# Docking a two-helix minibinder on a LysM protein

Good morning. Our target was a peptidoglycan-binding LysM protein from Bifidobacterium, and our binder was a 67-residue minibinder. LysM domains are known for recognizing the sugar chains of bacterial cell walls. Everything here about structure or binding was computed, and none of it was measured.

The target, possibly one domain of a longer protein: MLRRVVMLLCAGALVWSGWNVAMPHRAESATGAIPVVNYTVQPGDTLWSYARQVTPRGASVTDTVDELMELNNFESASLQPGQTILVPERA

The starting design: SERRRFERFAERAEEQLEEIRERVEELEELAEETGDEEAVAPAKDALYDRKDAIEFQYFEEYLAANQ

In the starting model, the binder's second helix did the touching. At one end, the binder's Asp45, Tyr48 and Asp49 gathered around the target's Arg57. In the middle, Lys51 reached the loop at target Gly58 and Ala59, Asp52 paired with target Arg52 and Arg57, and Glu55 bonded to target Ser60 and Val61. Further along, Phe56 and Phe59 lay on target Trp48, while Tyr62 and Leu63 met target Ala77. The first helix had no steady contact.

Each step tried a few mutations together on the best design so far, which I'll call the reference.

## The polar centre: target Arg52 to Thr62

Step 1 combined p.Ala13Val, p.Lys51Gln and p.Asp52Glu. Ala13, on helix 1, touched nothing on the target. Lys51 packed on target Gly58 and hydrogen-bonded to the backbone of Ala59, and Asp52 formed salt bridges with target Arg52 and Arg57. In our computational screen, the trio was predicted to strengthen binding by a wide margin, so all three mutations were carried forward. Gln51 now bonded to the backbone of both Gly58 and Ala59, Glu52 kept its salt bridge with Arg52, and the unchanged Glu55 gained a hydrogen bond to target Thr62. Perhaps it helped to remove a positive charge beside the target's arginines, though the trio was never split.

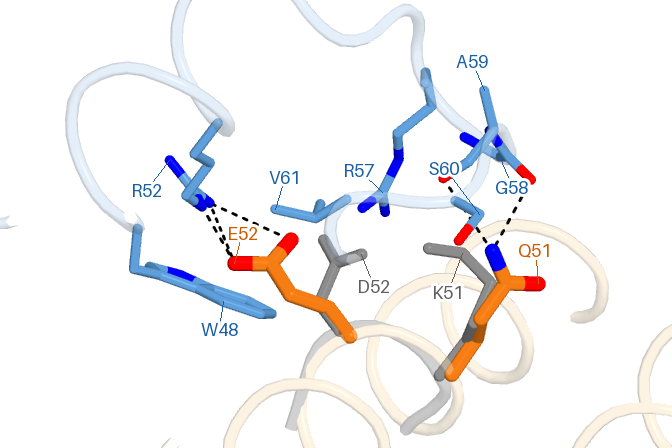
Close-up of p.Lys51Gln and p.Asp52Glu, with old side chains gray, new ones orange, and target residues including Arg52, Gly58 and Ala59 blue. Here and below, any dashes link polar atoms that lie close in one sampled model; the description keeps to bonds found in a majority of the models.

Step 2 combined p.Gln51Trp, p.Glu52Arg and p.Glu55Gln. In the reference, Gln51 held the Gly58–Ala59 backbone, Glu52 paired with target Arg52, and Glu55 packed on target Trp48, Ser60 and Thr62 while hydrogen-bonding to Ser60, Thr62 and the backbone of Val61. Under these mutations, predicted affinity for the target went down sharply, and the reference stood. The model offered no dependable placement, so there were no new contacts to read. One likely problem was Arg52 on the binder facing Arg52 on the target, since like charges repel.

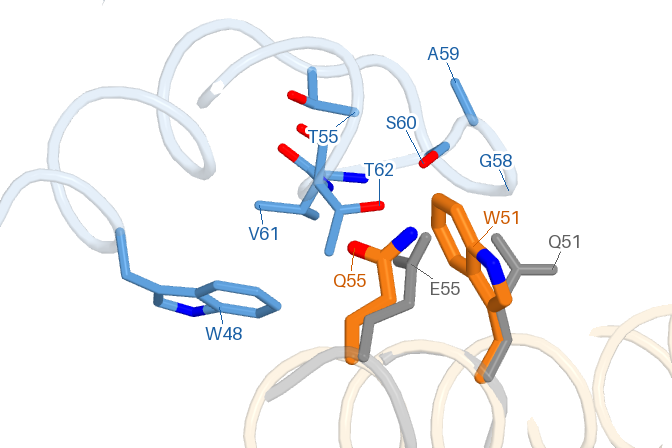
Close-up of p.Gln51Trp and p.Glu55Gln, laid onto the earlier design's pose, with target Trp48, Gly58, Ala59 and Ser60 among the residues drawn.

## The nonpolar stretch and the Arg57 corner

Step 3 took p.Asp49Gln, p.Phe56Ile and p.Leu63Ile. Asp49 formed a salt bridge with target Arg57, Phe56 packed on target Trp48, and Leu63 packed on target Ala77. It was binding to the target that we assessed, and this variant was predicted to bind far less strongly than the reference, which was kept. Its pose could not be trusted. Gln49 carries no charge, so it could not have replaced the salt bridge, but the other two changes may have mattered as much.

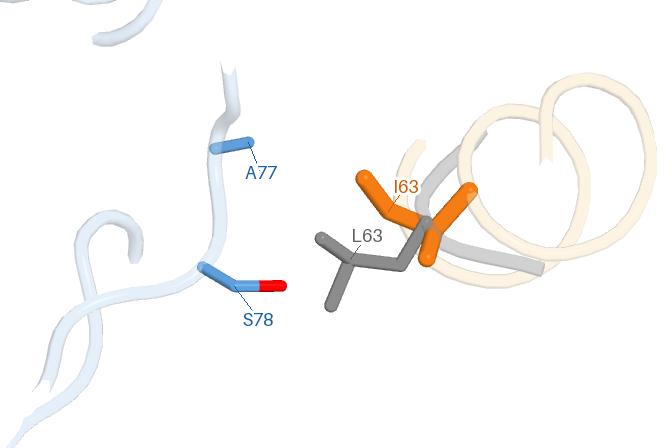
Close-up of p.Leu63Ile, laid onto the earlier design's pose, with target Ala77 and Ser78 drawn.

Step 4 took p.Asp49Glu, p.Glu55Thr and p.Phe56Ile. The old residues were the partner of target Arg57, the hydrogen-bonding hub at Ser60, Val61 and Thr62, and the ring on Trp48. My entry note says that this variant was predicted to bind the target far less tightly than the reference, so nothing was carried forward. Again the model gave no reliable arrangement. Glu49 preserved the charge, so suspicion falls more naturally on Thr55, which is shorter and uncharged, or on the lost ring at 56.

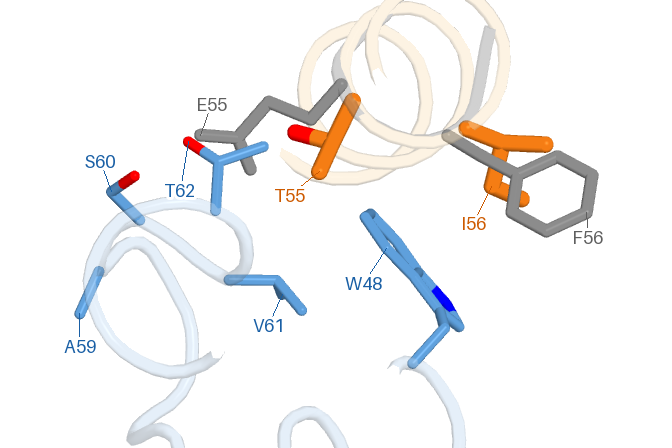
Close-up of p.Glu55Thr and p.Phe56Ile, laid onto the earlier design's pose, with target Trp48, Ser60, Val61 and Thr62 among the residues drawn.

Step 5 took p.Glu14Lys, p.Asp45Glu and p.Tyr48Phe. Glu14, on helix 1, had no steady contact. Asp45 met target Arg57 through both a backbone hydrogen bond and a salt bridge, and Tyr48 packed on target Arg57 and Gly58. In our computational screen, this set was predicted to strengthen binding, a plain gain, and all three mutations joined the reference. Glu45 and Phe48 kept the contacts of their predecessors, and Glu52 added a salt bridge with Arg57. Phe48 kept the aromatic ring without the polar hydroxyl, which may suit a packing role, but the gain belongs to the set.

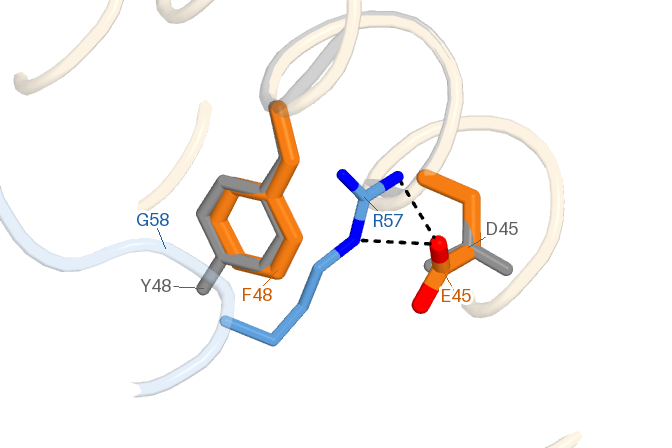
Close-up of p.Tyr48Phe and p.Asp45Glu, with the old binder laid onto the new pose and target Arg57 and Gly58 drawn.

## The outer positions and target Leu9

Step 6 moved away from the contact surface, with p.Glu2Arg and p.Glu29Arg on helix 1 and p.Ala65Phe near the end of helix 2. None of the old residues had a steady target contact. Under these mutations, predicted affinity for the target went up, again plainly, and all three were carried forward. The new residues made no steady contacts either, although the binder shifted on the target. The contacts therefore don't explain the gain.

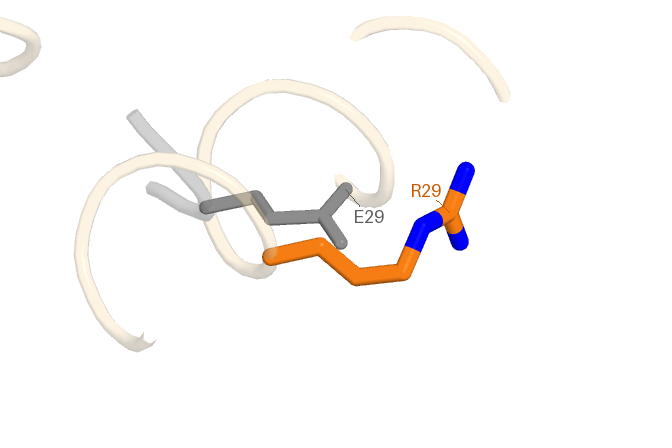
Close-up of p.Glu29Arg, with no target residue close enough to be drawn.

Step 7 combined p.Lys14Leu, p.Glu25Arg and p.Tyr58Lys. In the updated reference, Lys14 packed on target Leu9, Glu25 touched nothing, and Tyr58 only grazed target Thr62. It was again target binding that we assessed, and the variant was predicted to bind far less strongly than the reference, which remained in place. The pose shifted, and none of the three new residues held a steady contact. Leu14 is shorter than lysine, which may be why it lost Leu9, but two modest contacts hardly account for so large a drop.

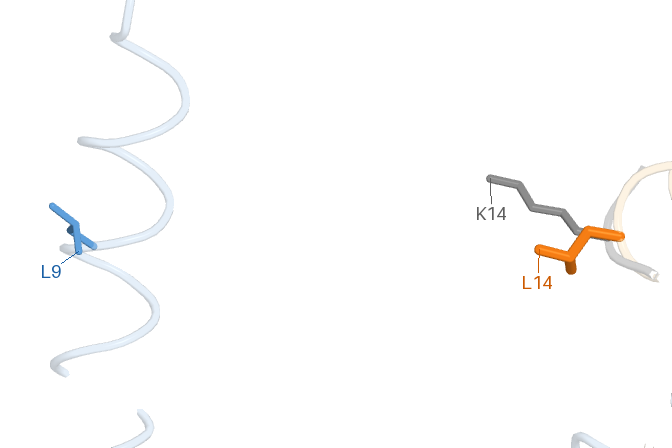
Close-up of p.Lys14Leu, with target Leu9 drawn.

## Helix 2 across the target, from Arg57 to Ala77

Step 8 combined p.Asp49Phe, p.Phe59Met and p.Leu63Met. Asp49 paired with target Arg57, Phe59 packed on target Leu47 and Trp48, and Leu63 sat on target Ala77. My entry note says that this variant was predicted to bind the target far less tightly than the reference, which was retained. No believable pose came out. Phe49 could not offer Arg57 a negative charge, a plausible part of the loss, though the methionines were never tested apart from it.

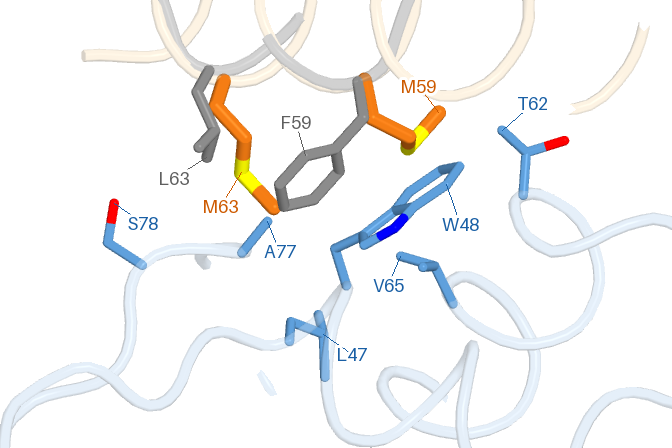
Close-up of p.Phe59Met and p.Leu63Met, laid onto the earlier design's pose, with target Leu47, Trp48 and Ala77 among the residues drawn.

Step 9 combined p.Phe48Val, p.Glu52Asp and p.Glu55Pro. Phe48 packed on target Arg57 and Gly58, Glu52 paired with target Arg52, and Glu55 served Trp48, Ser60, Val61 and Thr62. In our computational screen, the combination was predicted to weaken binding severely, and the reference was unchanged. The modelled placement was too uncertain to interpret. Proline fits poorly inside a helix, so Pro55 may have disturbed the very segment that carries the interface.

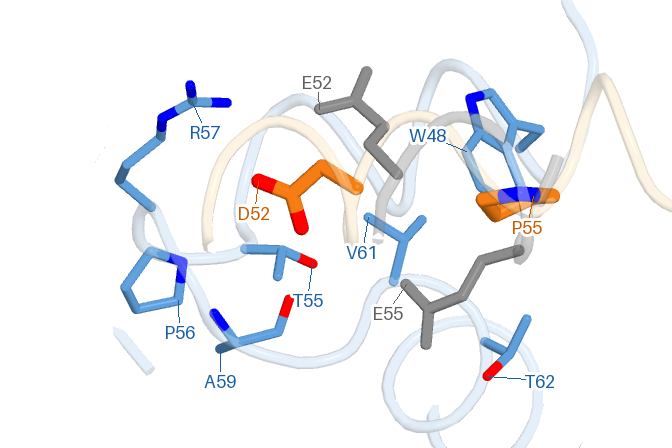
Close-up of p.Glu55Pro and p.Glu52Asp, laid onto the earlier design's pose, with target Trp48, Arg57, Val61 and Thr62 among the residues drawn.

## Helix 1 together with the centre

Step 10 paired two helix 1 mutations, p.Glu18Tyr and p.Arg21Leu, with p.Glu55Tyr. Glu18 and Arg21 had no steady contact, while Glu55 was the central hydrogen-bonding residue. Under this trio, predicted affinity for the target went down by a large amount, and the reference carried on. The model could not place the variant with confidence. Tyr55 is bulkier than glutamate and lacks its charge, so it was probably a poor substitute, but the helix 1 changes can't be excluded.

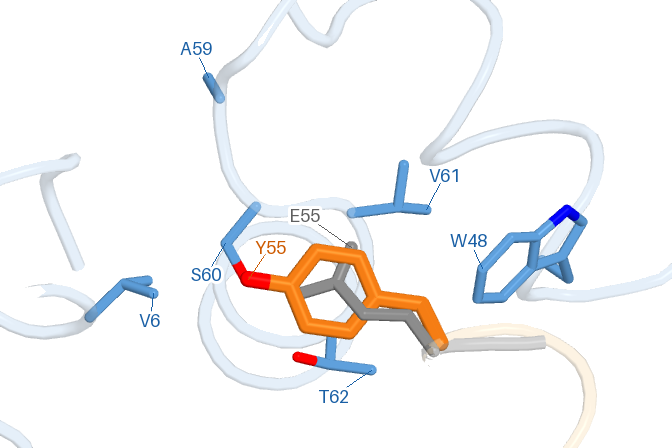
Close-up of p.Glu55Tyr, laid onto the earlier design's pose, with target Trp48, Ser60, Val61 and Thr62 among the residues drawn.

Step 11 took p.Glu18Leu, p.Arg21Glu and p.Glu52Ala. Only Glu52 had been in steady contact, through packing and a salt bridge with target Arg52. When target binding was assessed, the variant was predicted to bind far less strongly than the reference, so none of these mutations was kept. There was no trustworthy pose. Alanine is small and uncharged and cannot form that salt bridge, a likely contribution to the loss.

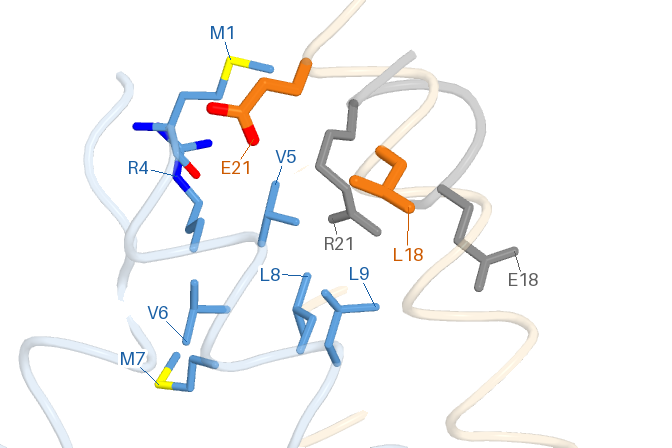
Close-up of p.Arg21Glu and p.Glu18Leu, with target Val5, Met7, Leu8 and Leu9 among the residues drawn.

Step 12 took p.Gln51His, p.Phe56Leu and p.Leu63Glu. Gln51 bonded to the backbone of target Gly58 and Ala59, Phe56 lay on Trp48, and Leu63 lay on Ala77. The entry note records a variant predicted to bind the target far less tightly than the reference, which held its place. Its position on the target was left unresolved. Leu56 is nonpolar but has no aromatic ring to set against Trp48, which may have cost something alongside the other two changes.

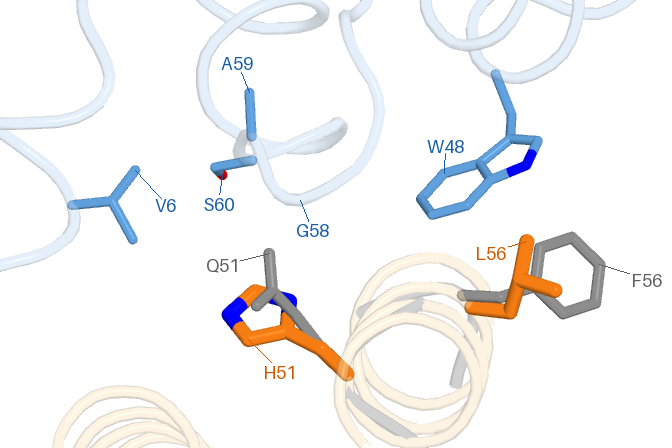
Close-up of p.Gln51His and p.Phe56Leu, laid onto the earlier design's pose, with target Trp48, Gly58 and Ala59 among the residues drawn.

Step 13 took p.Glu18Ile, p.Glu52Asp and p.Glu55Phe. Glu18 was free of the target, Glu52 paired with target Arg52, and Glu55 held the Ser60–Thr62 stretch. In our computational screen, this set was predicted to weaken binding greatly, and the reference stayed. The pose was not reliable. Asp52 kept its negative charge on a shorter side chain, whereas Phe55 gave up charge altogether, so the loss at 55 looks the more serious, though that is only an inference.

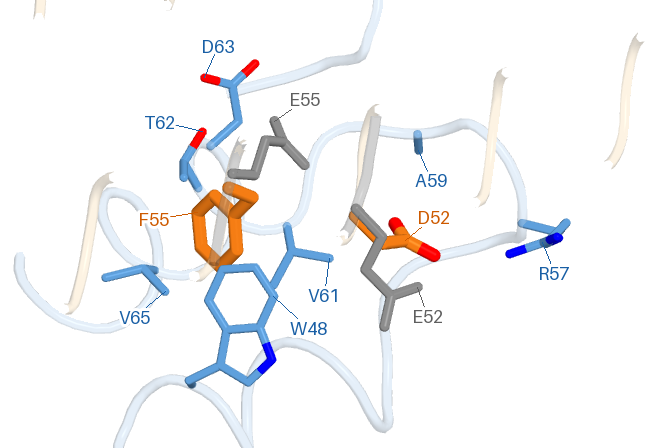
Close-up of p.Glu55Phe and p.Glu52Asp, laid onto the earlier design's pose, with target Trp48, Arg57, Val61 and Thr62 among the residues drawn.

Step 14 took p.Glu18Met, p.Glu55Pro and p.Leu63Glu. The old residues were the contact-free Glu18, the hub Glu55, and Leu63 on target Ala77. Under these mutations, predicted affinity for the target went down heavily, and we kept the reference. Once more, no clear placement emerged. Glu63 would have set a charge against nonpolar Ala77, a probable mismatch, but Pro55 was there too.

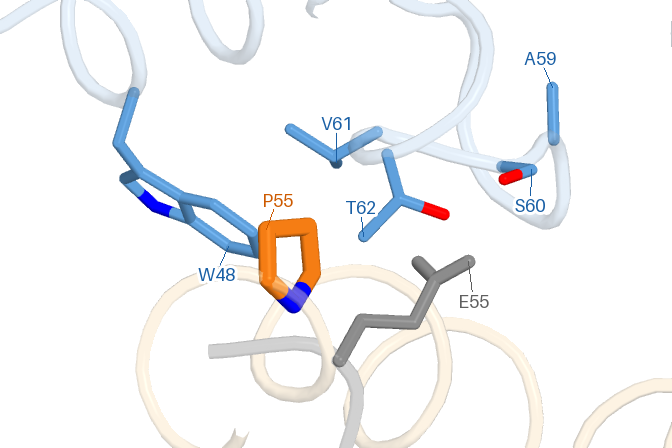
Close-up of p.Glu55Pro, laid onto the earlier design's pose, with target Trp48, Ser60, Val61 and Thr62 among the residues drawn.

## Trp48, the Gly58 loop and the far end

Step 15 combined p.Glu38Ala, p.Gln51Arg and p.Phe56His. Glu38 had no steady contact, Gln51 bonded to the backbone of target Gly58 and Ala59, and Phe56 packed on Trp48. On assessment of target binding, the variant was predicted to bind far less strongly than the reference, so the reference was kept. This time there was a pose to examine, and it differed from the earlier one. Arg51 bonded to the backbone of Gly58 only, and His56 still packed on Trp48. Arg51 also restored a positive charge near the target's arginines, which may have been unfavorable.

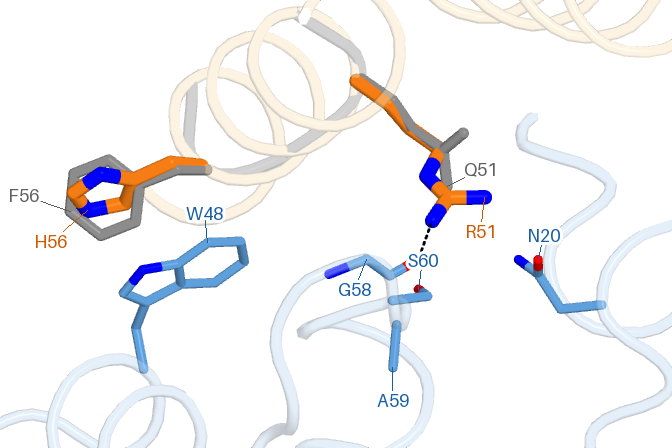
Close-up of p.Gln51Arg and p.Phe56His, with the old binder laid onto the new pose and target Trp48, Gly58 and Ala59 among the residues drawn.

Step 16 combined p.Arg21Phe, p.Asp49Trp and p.Phe56Trp. Arg21 made no steady contact, Asp49 paired with target Arg57, and Phe56 packed on Trp48. The entry note describes a variant predicted to bind the target far less tightly than the reference, and nothing was carried forward. The model found no secure pose. Trp49 lost the charge that answered Arg57, and Trp56, though aromatic, is larger than phenylalanine; either could have hurt.

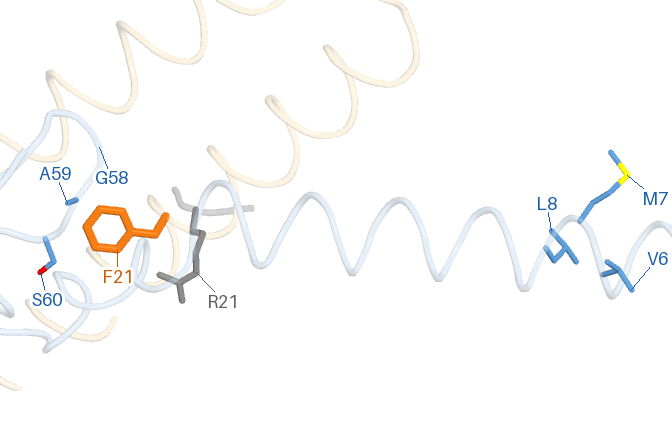
Close-up of p.Arg21Phe, with target Val6, Met7, Leu8 and Gly58 among the residues drawn.

Step 17 combined p.Glu25Ala, p.Phe48Gln and p.Gln67His. Glu25 was free of the target, Phe48 packed on target Arg57 and Gly58, and Gln67, in the tail, hydrogen-bonded to target Ser78. In our computational screen, the trio was predicted to weaken binding strongly, and the reference remained. The binder shifted. Gln48 still packed on Arg57 and Gly58, but His67 lost Ser78, and the unchanged Glu45 lost its salt bridge with Arg57. That lost charge pairing is a reasonable suspect, though we can't say which mutation caused it.

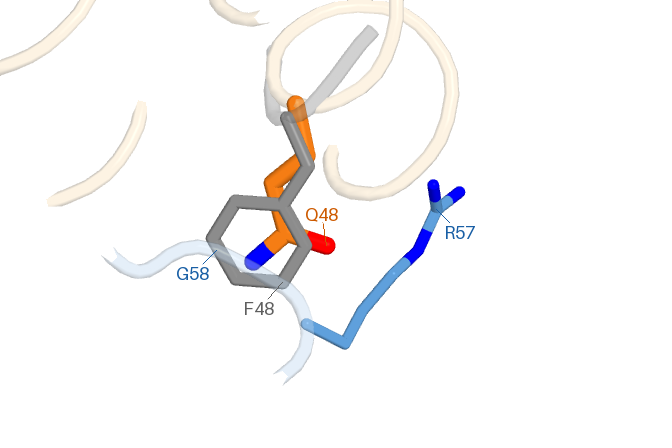
Close-up of p.Phe48Gln, with target Arg57 and Gly58 drawn.

Step 18 combined p.Glu25Met, p.Glu55Phe and p.Tyr62Phe. Glu25 had no steady contact, Glu55 was the central hub, and Tyr62 packed on target Ala77. Under these mutations, predicted affinity for the target went down by a large amount, and the reference was not replaced. No pose could be relied upon. Tyr62Phe removed only a hydroxyl, so the uncharged Phe55 seems the likelier cause, without proof.

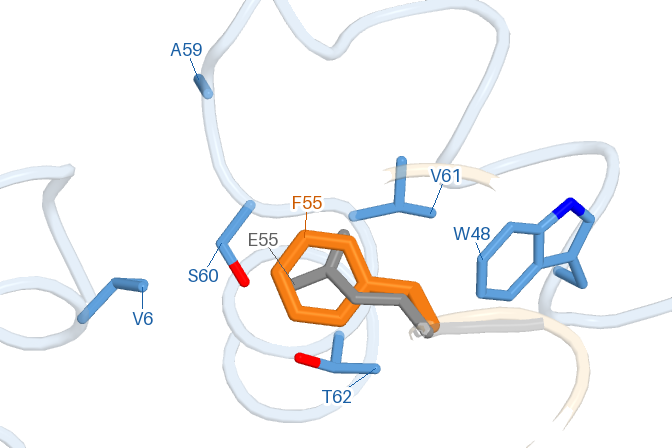
Close-up of p.Glu55Phe, laid onto the earlier design's pose, with target Trp48, Ser60, Val61 and Thr62 among the residues drawn.

The best design overall was therefore the reference from step 6, which carried the mutations of steps 1, 5 and 6. It was predicted to bind far better than the starting design, in a confidently modelled pose.

The final design: SRRRRFERFAERVKEQLEEIRERVEELERLAEETGDEEAVAPAKEALFDRQEAIEFQYFEEYLAFNQ

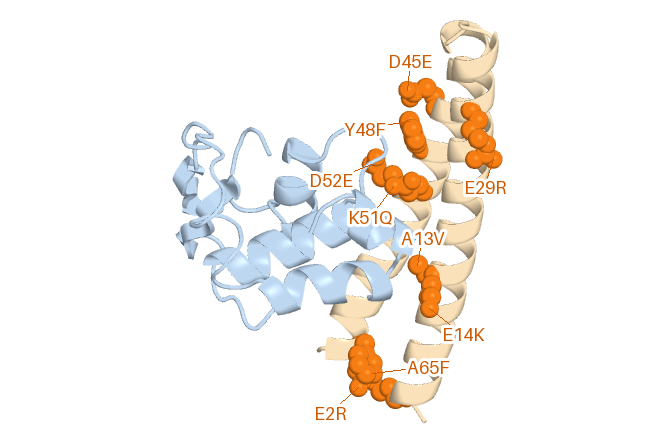
The whole final complex, with the target pale blue, the binder pale orange, and the side chains that differ from the start shown as orange spheres.

## What this target wants from a binder

The predictions favor a helix that brings negative charge to the target's arginines. Acidic residues at binder positions 45 and 49 faced Arg57, and glutamate at 52 faced Arg52. Uncharged replacements at 49 and 52, and arginine at 52, all appeared in losing sets. So did Glu49 and Asp52, which kept the charge, but their partners changed as well, so those two remain open.

At position 55, the predictions favor glutamate, which reached Ser60, Val61 and Thr62 together. Glutamine, threonine, proline, tyrosine and phenylalanine all came out far worse there, always in company. At 51, they favor neutral glutamine for the Gly58–Ala59 backbone, over tryptophan, histidine or arginine.

Along the nonpolar stretch, they favor phenylalanine at 56 and 59 for Trp48, and tyrosine at 62 with leucine at 63 for Ala77. A ring alone was not enough at 56, where histidine and tryptophan also sat in losing sets. At 48, phenylalanine looks better than valine or glutamine.

Things to avoid, on this evidence, are proline within the contact helix, positive charge facing Arg52, and a charged residue against Ala77. Positions without contacts deserve care too, because step 6 improved the prediction without adding any contact from the mutated residues. Since every step changed several residues at once, these are preferences to test one mutation at a time, and whether any of these designs truly binds is still unknown.